User: The target is the ArnR1-like winged helix-turn-helix domain-containing protein from Methanobrevibacter.

Target sequence: MDKETIDAISYVQMSKYRMKVLIDLKEGLKIPSIIAESTGIRINHVSRTLKELKEKQLIIVLNPEKTQGRLYQITDLGKEVLKYIK

Starting antibody Fv, numbered sequentially along each chain: VH: QVQLQQSGPRLVRPSQTLSLTCAISGDSVSSNRSAWSWIRQSPSRGLEWLGRTYYSLWRYDDYAVSVKSRITVNPDTSRNQFTLQLNSVTPEDTALYYCARARPRPNSPHLPFDYWGQGTLVTVSS VL: QSALTQPASVSGSPGQSITISCTGTSSDIGGYDLVSWYQQHPDKAPKVLLYEVSKRPSGVSSRFSGSKSGNTASLTISGLQAEDQADYHCSSVAKDKGYVFGGGTKLTVL

Co-folded model of the target and the binder:
Amino acid sequence: MDKETIDAISYVQMSKYRMKVLIDLKEGLKIPSIIAESTGIRINHVSRTLKELKEKQLIIVLNPEKTQGRLYQITDLGKEVLKYIK
Amino acid sequence: QVQLQQSGPRLVRPSQTLSLTCAISGDSVSSNRSAWSWIRQSPSRGLEWLGRTYYSLWRYDDYAVSVKSRITVNPDTSRNQFTLQLNSVTPEDTALYYCARARPRPNSPHLPFDYWGQGTLVTVSS
Amino acid sequence: QSALTQPASVSGSPGQSITISCTGTSSDIGGYDLVSWYQQHPDKAPKVLLYEVSKRPSGVSSRFSGSKSGNTASLTISGLQAEDQADYHCSSVAKDKGYVFGGGTKLTVL
């Protein structure tokens, strides 16, 4: 397991919001309002958490040209990180 | 390997609905990794993206502004295919129609069209 | 008309390098690094050559390279070969519009 993956595991484990949002996106691609509904996290916290996860390449946006209704999907790194999170 | 096989009529009359089907092998229309698009090509406008569908737990559709009021792209998980419906066609809708897959690269938001159907030439004429 | 502007045709001799331009706006090429290039031979579907401006998929020759400056993307083909004779299309995402394409460029190898 490389250093990037180890650092990402720690980064996700440091925040309940990062853990919940990343786990939620394992189900499939979602827009922020659906993530908020399924996690119970307020939309402004979901938006900040998505930015944090995207900056670490744990998720991607499939329609980055859209200003509304952005679709988020877990990356291969994000899936790898989830293997080590309980 | 992935193959996209198109079918549908070659001639459609003005004001009718154009319907095309794209059958998928080597992938799933319900894959959470792939987007499924229709693209057409004409001498006057070149290649033109019409719309896409993502189908996983939730269905997400996105259409080009120029056709948004007339277009539907429908996934069909039971037959592993997706369809184009374009309502109220005019002769300006005459084109070579392609279905295409786009898949995100790992850690990249770019979705290039990596597999294309064989193309279906549709003529809209009386 | 097409949203991105390409020259209608370019030509070159075997072994030369040629460049095809693709010009858009700050709302497409200038706003994102998500330009792709497609090669299309007669009666065939397009085939992706480049994505993310300059990245090559597996199996695409290193003779194909890409770059971007401002609102203009460029495809360069070095060591021109007869089989490079084809139509070339650029594409980009465009703000709130999905994908847009150039009008295409016919490359003739003399």

Expert: The structures and binding effects described here, however plausible, are predictions rather than measurements.

User: What happens in a trial of heavy-chain R33N, W58V and P109V together?

Expert: The combination is predicted to be very damaging. In the starting design, heavy-chain Arg33 forms a salt bridge with target Asp76, Trp58 rests on target Ile34, and Pro109 grazes target Val61 and Leu62. The variant cannot be placed reliably, and no single change can be blamed.

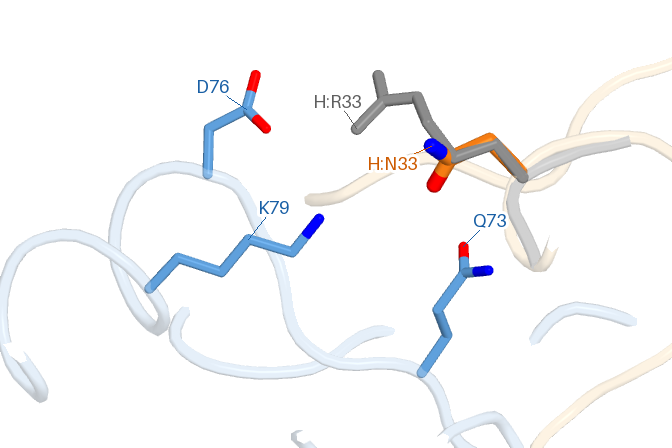
Heavy-chain R33N is overlaid on the earlier pose, with the old side chain gray, the new one orange, and target Gln73, Asp76 and Lys79 blue. In every panel, a dashed line is a polar contact in that particular model; a bond that most other predictions lack is treated as absent in the text.

User: What about light-chain G98S?

Expert: It is expected to hurt badly. This CDR-L3 glycine only brushes target Glu65, yet serine leaves the binding mode uncertain. The loop may need glycine's small size or backbone freedom.

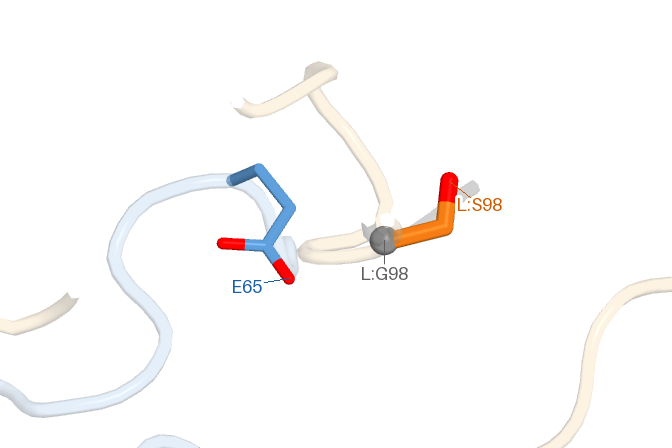
Light-chain G98S is overlaid on the earlier pose beside target Glu65.

User: And heavy-chain N107D?

Expert: It is computed to be neutral, so the starting design remains the incumbent. This CDR-H3 asparagine skims target Gln57, while aspartate has no lasting contact. Heavy-chain Pro106 gains packing on target Thr75 as heavy-chain Pro104 loses it on target Ile60, perhaps an even trade.

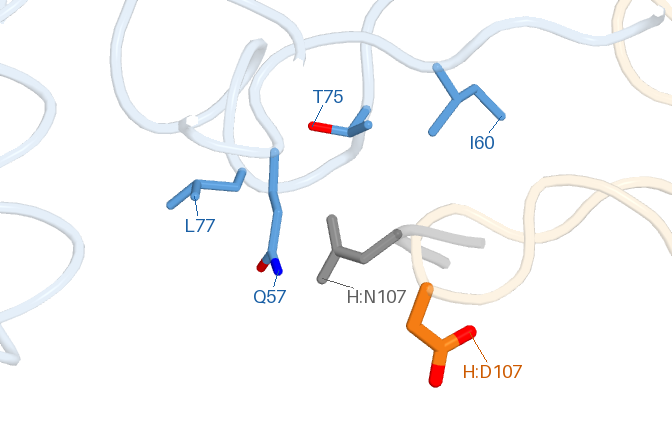
Heavy-chain N107D is shown with target Gln57, Ile60, Thr75 and Leu77.

User: How does light-chain Y32T fare?

Expert: It is computed to be unfavorable. The CDR-L1 tyrosine lies against target Glu65, and the variant has no dependable pose. Threonine is probably too short to replace the ring's surface.

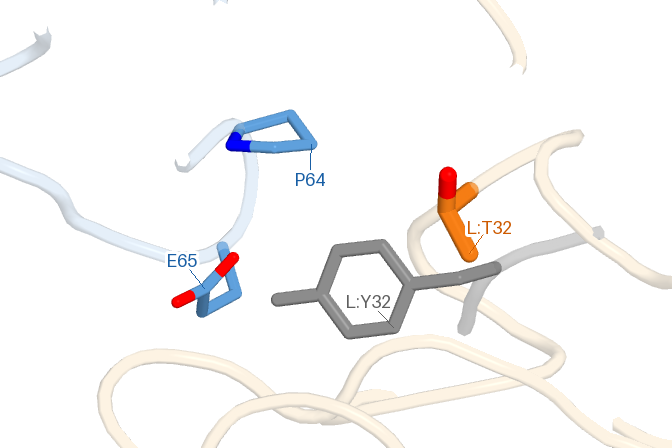
Light-chain Y32T is shown with target Pro64 and Glu65.

User: What does light-chain K95E do?

Expert: This charge reversal is predicted to be severely damaging. The lysine leans on target Thr67, and with glutamate the complex is poorly defined. Repulsion from nearby target Glu65 is one possible cause.

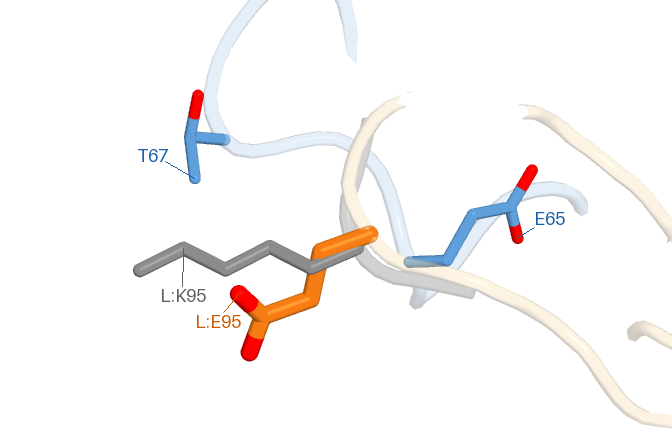
Light-chain K95E is overlaid on the earlier pose near target Glu65 and Thr67.

User: And heavy-chain Y54S?

Expert: It is expected to hurt greatly. The CDR-H2 tyrosine covers target Leu62 and Leu71. No convincing pose emerges with serine, which is likely too small and polar for that hydrophobic patch.

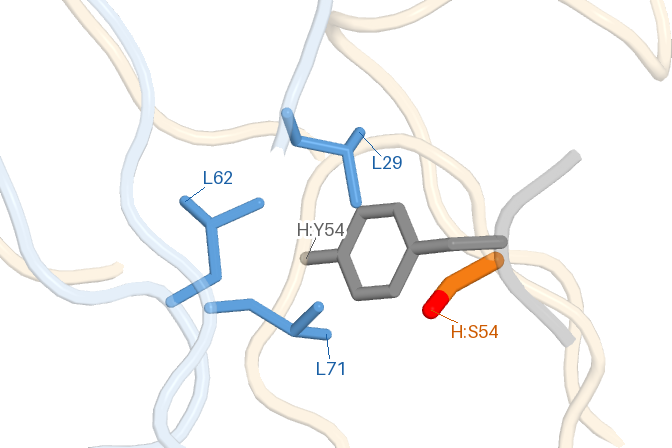
Heavy-chain Y54S is overlaid on the earlier pose with target Leu29, Leu62 and Leu71.

User: What about heavy-chain P109E?

Expert: It is computed to be favorable and becomes the incumbent. Proline's faint contacts with target Val61 and Leu62 give way to a faint one with target Ile60. Heavy-chain Arg33 loses both its salt bridge to target Asp76 and its closeness to the like-charged target Lys79. These contacts do not clearly explain the gain.

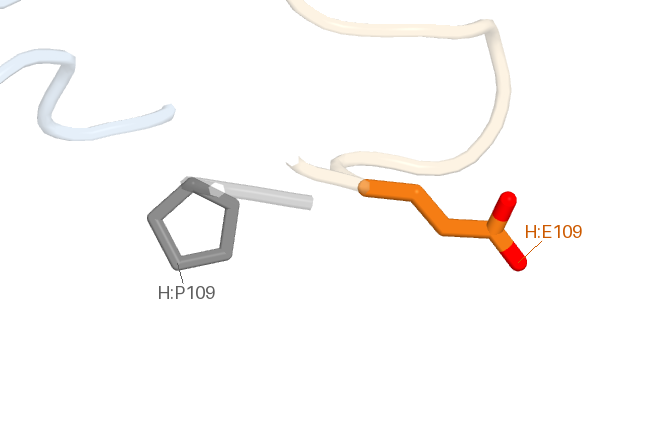
Heavy-chain P109E is shown with the old binder overlaid on the new pose and no target residue close enough to draw.

User: How does heavy-chain P106N compare?

Expert: It is predicted to be highly damaging. The proline only grazes target Asp76, but the variant's placement becomes unreliable. Its rigid ring may help hold CDR-H3 in shape.

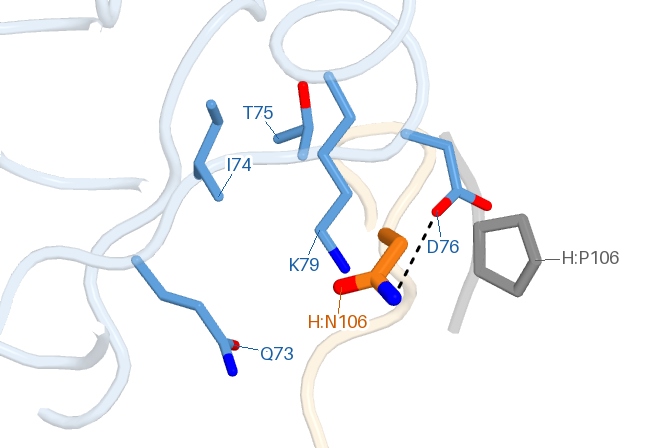
Heavy-chain P106N is shown with target Gln73, Ile74, Thr75, Asp76 and Lys79.

User: And heavy-chain A35F?

Expert: This change is expected to help and is carried forward. The CDR-H1 alanine has no stable contact, whereas phenylalanine reaches target Leu29 and Leu71, plausibly burying more hydrophobic surface. Heavy-chain Trp58 also gains packing against target Leu29 and a hydrogen bond to its backbone. Losses include heavy-chain Arg52's salt bridge to target Glu65 and heavy-chain Tyr54's packing on target Leu62.

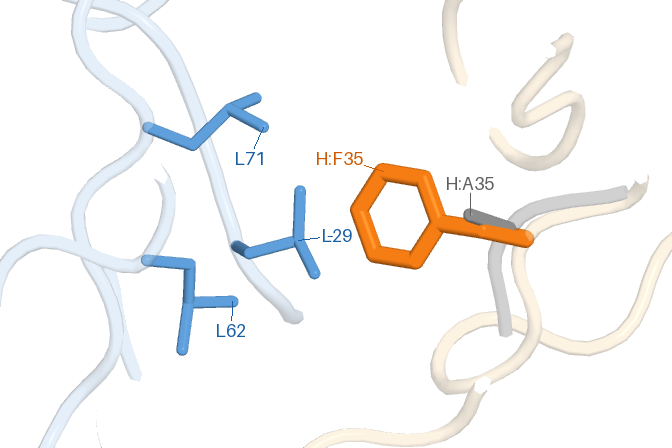
Heavy-chain A35F is shown with target Leu29, Leu62 and Leu71, the old binder overlaid on the new pose.

User: What does heavy-chain P104A do?

Expert: It is predicted to be advantageous and joins the incumbent. Proline touches target Leu62 and Gln73, and alanine keeps only the leucine contact. However, neighboring heavy-chain Arg105 gains a backbone hydrogen bond to target Gln73, suggesting that removing the ring lets the loop settle differently.

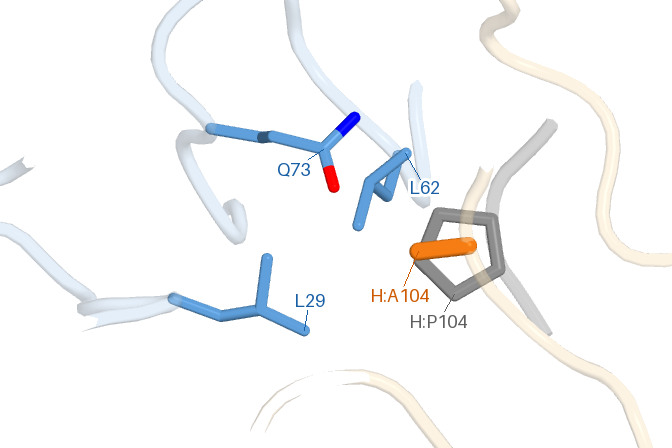
Heavy-chain P104A is shown with target Leu29, Leu62 and Gln73.

User: What about heavy-chain L111I?

Expert: It is computed to be unfavorable. Leucine's light touch on target Leu62 disappears, although heavy-chain His110 now packs there. Isoleucine's branching near the backbone may suit this loop less well.

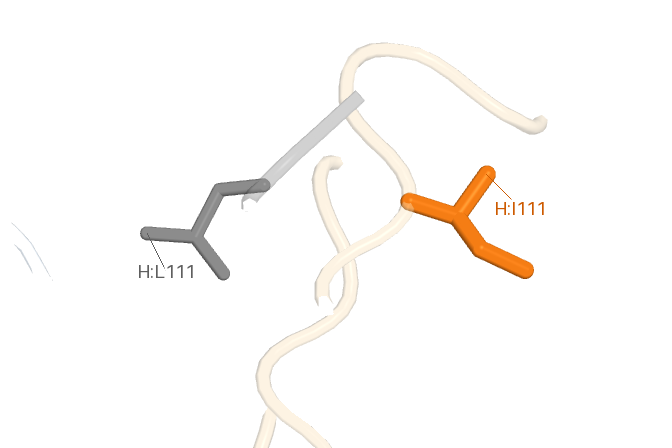
Heavy-chain L111I is shown with the old binder overlaid on the new pose and no target residue within drawing range.

User: How do heavy-chain R33N and W58F fare with light-chain L34Y?

Expert: Together they are predicted to be tolerated, with no clear gain, so the incumbent stays. Heavy-chain Phe58 keeps tryptophan's packing on target Leu29, Lys30, Ile31, Ile34 and Leu71, but loses the hydrogen bond to the target backbone. Heavy-chain Asn33 removes a positive charge near target Lys79, and light-chain Tyr34 sits on target Pro64 as leucine does. Heavy-chain Glu109 also gains a salt bridge to target Lys54. Gains and losses may cancel.

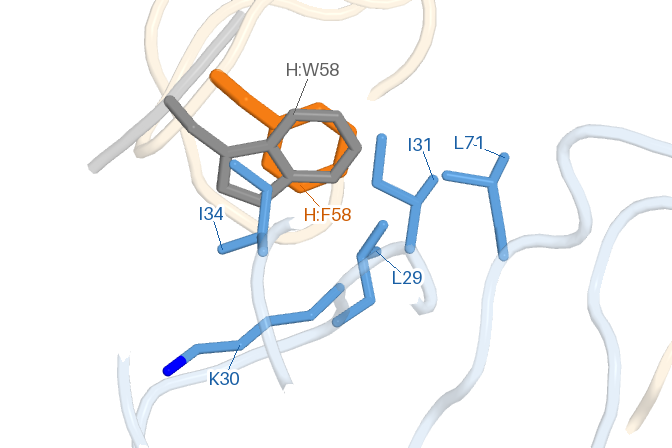
Heavy-chain W58F is shown with target Leu29, Lys30, Ile31, Ile34 and Leu71.

User: And heavy-chain Y60V?

Expert: It is expected to hurt severely. The tyrosine hydrogen-bonds to target Asn63 and lies against target Leu71. Valine yields no trustworthy pose, probably because it lacks both the reach and the hydroxyl.

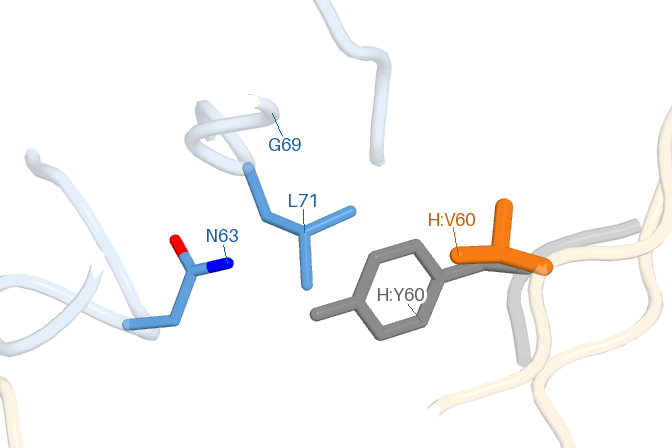
Heavy-chain Y60V is overlaid on the earlier pose with target Asn63, Gly69 and Leu71.

User: What about heavy-chain R33N, A104S and E109P?

Expert: This trial is computed to be favorable, and all three changes are kept. Heavy-chain Ser104 retains alanine's contact with target Leu62 and adds a hydrogen bond to target Gln73. Heavy-chain Asn33 has no steady contact but removes the charge near target Lys79, while the restored heavy-chain Pro109 skims the target much as glutamate does. The new bond and reduced repulsion could both contribute, but neither is isolated.

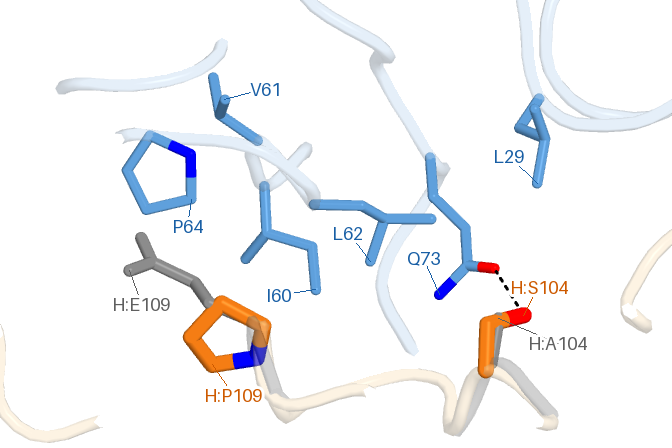
Heavy-chain A104S and E109P are shown with target Leu29, Ile60, Val61, Leu62, Pro64 and Gln73.

User: How does heavy-chain P106D compare?

Expert: It is expected to hurt. In the incumbent, the proline rests on target Asp76. Aspartate loses that contact, and heavy-chain Arg105 loses its backbone hydrogen bond to target Gln73. Charge repulsion may contribute, but neutral asparagine also fares poorly here, which points to the loss of proline's shape.

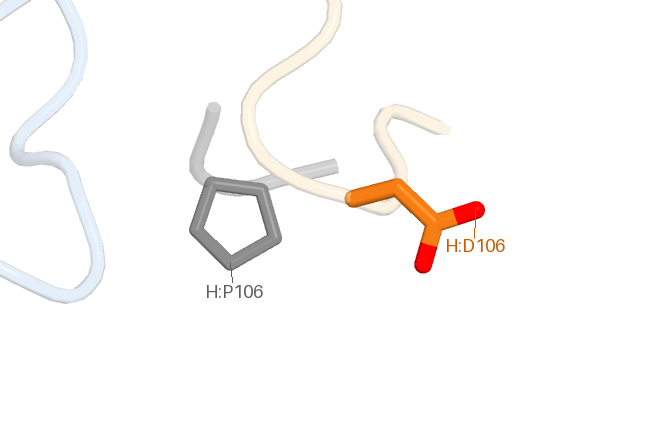
Heavy-chain P106D is shown with the old binder overlaid on the new pose and no target residue near enough to draw.

User: And heavy-chain W58R?

Expert: It is predicted to be very damaging. Tryptophan's broad packing and its hydrogen bond to the target Leu29 backbone shrink to a glancing contact with target Ile34. Heavy-chain Tyr60 also loses its bond to target Asn63. A flexible, charged side chain seems a poor substitute for an aromatic ring on this largely hydrophobic surface.

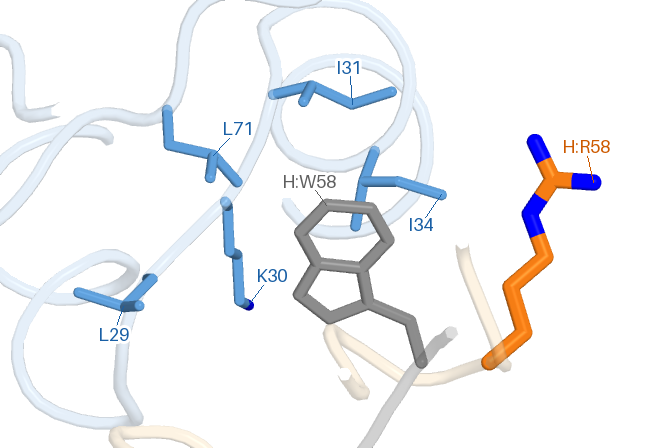
Heavy-chain W58R is shown with target Leu29, Lys30, Ile31, Ile34 and Leu71.

User: Which design is best overall, and what does this target want from a binder?

Expert: The incumbent, carrying heavy-chain R33N, A35F and P104S relative to the start, is computed to be far more favorable than the starting design.

Its sequence: VH: QVQLQQSGPRLVRPSQTLSLTCAISGDSVSSNNSFWSWIRQSPSRGLEWLGRTYYSLWRYDDYAVSVKSRITVNPDTSRNQFTLQLNSVTPEDTALYYCARARSRPNSPHLPFDYWGQGTLVTVSS VL: QSALTQPASVSGSPGQSITISCTGTSSDIGGYDLVSWYQQHPDKAPKVLLYEVSKRPSGVSSRFSGSKSGNTASLTISGLQAEDQADYHCSSVAKDKGYVFGGGTKLTVL

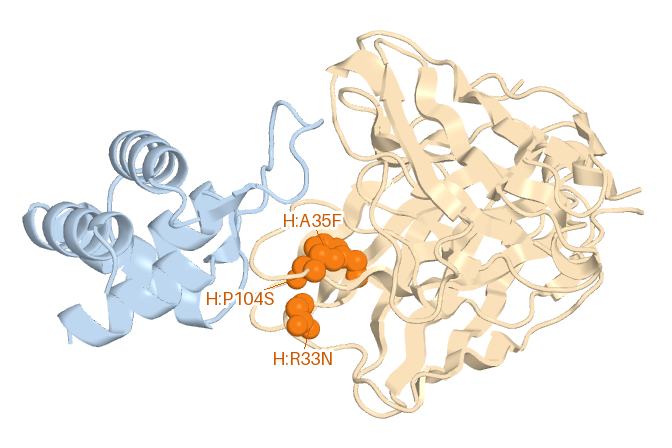
The whole final complex is shown with the target pale blue, the binder pale orange and side chains that differ from the start as orange spheres.

The predictions favor aromatic side chains at heavy-chain positions 35, 54, 58 and 60, covering the hydrophobic surface formed by target Leu29, Ile31, Ile34, Leu62 and Leu71. Heavy-chain Trp58 and Tyr60 add hydrogen bonds, though phenylalanine at 58 is tolerated alongside other changes.

In CDR-H3, they favor a small residue at heavy-chain 104, where serine can bond to target Gln73, along with heavy-chain Pro106 against target Asp76 and leucine over isoleucine at heavy-chain 111. Along the target loop from Pro64 to Thr67, they favor keeping light-chain Tyr32, Lys95 and Gly98. Light-chain Asp96 supplies modelled hydrogen bonds there, though no trial tests it.

They argue against small or charged replacements for the interface aromatics, against replacing heavy-chain Pro106 or light-chain Gly98 even when their contacts look minor, and against an acidic residue at light-chain 95, near target Glu65.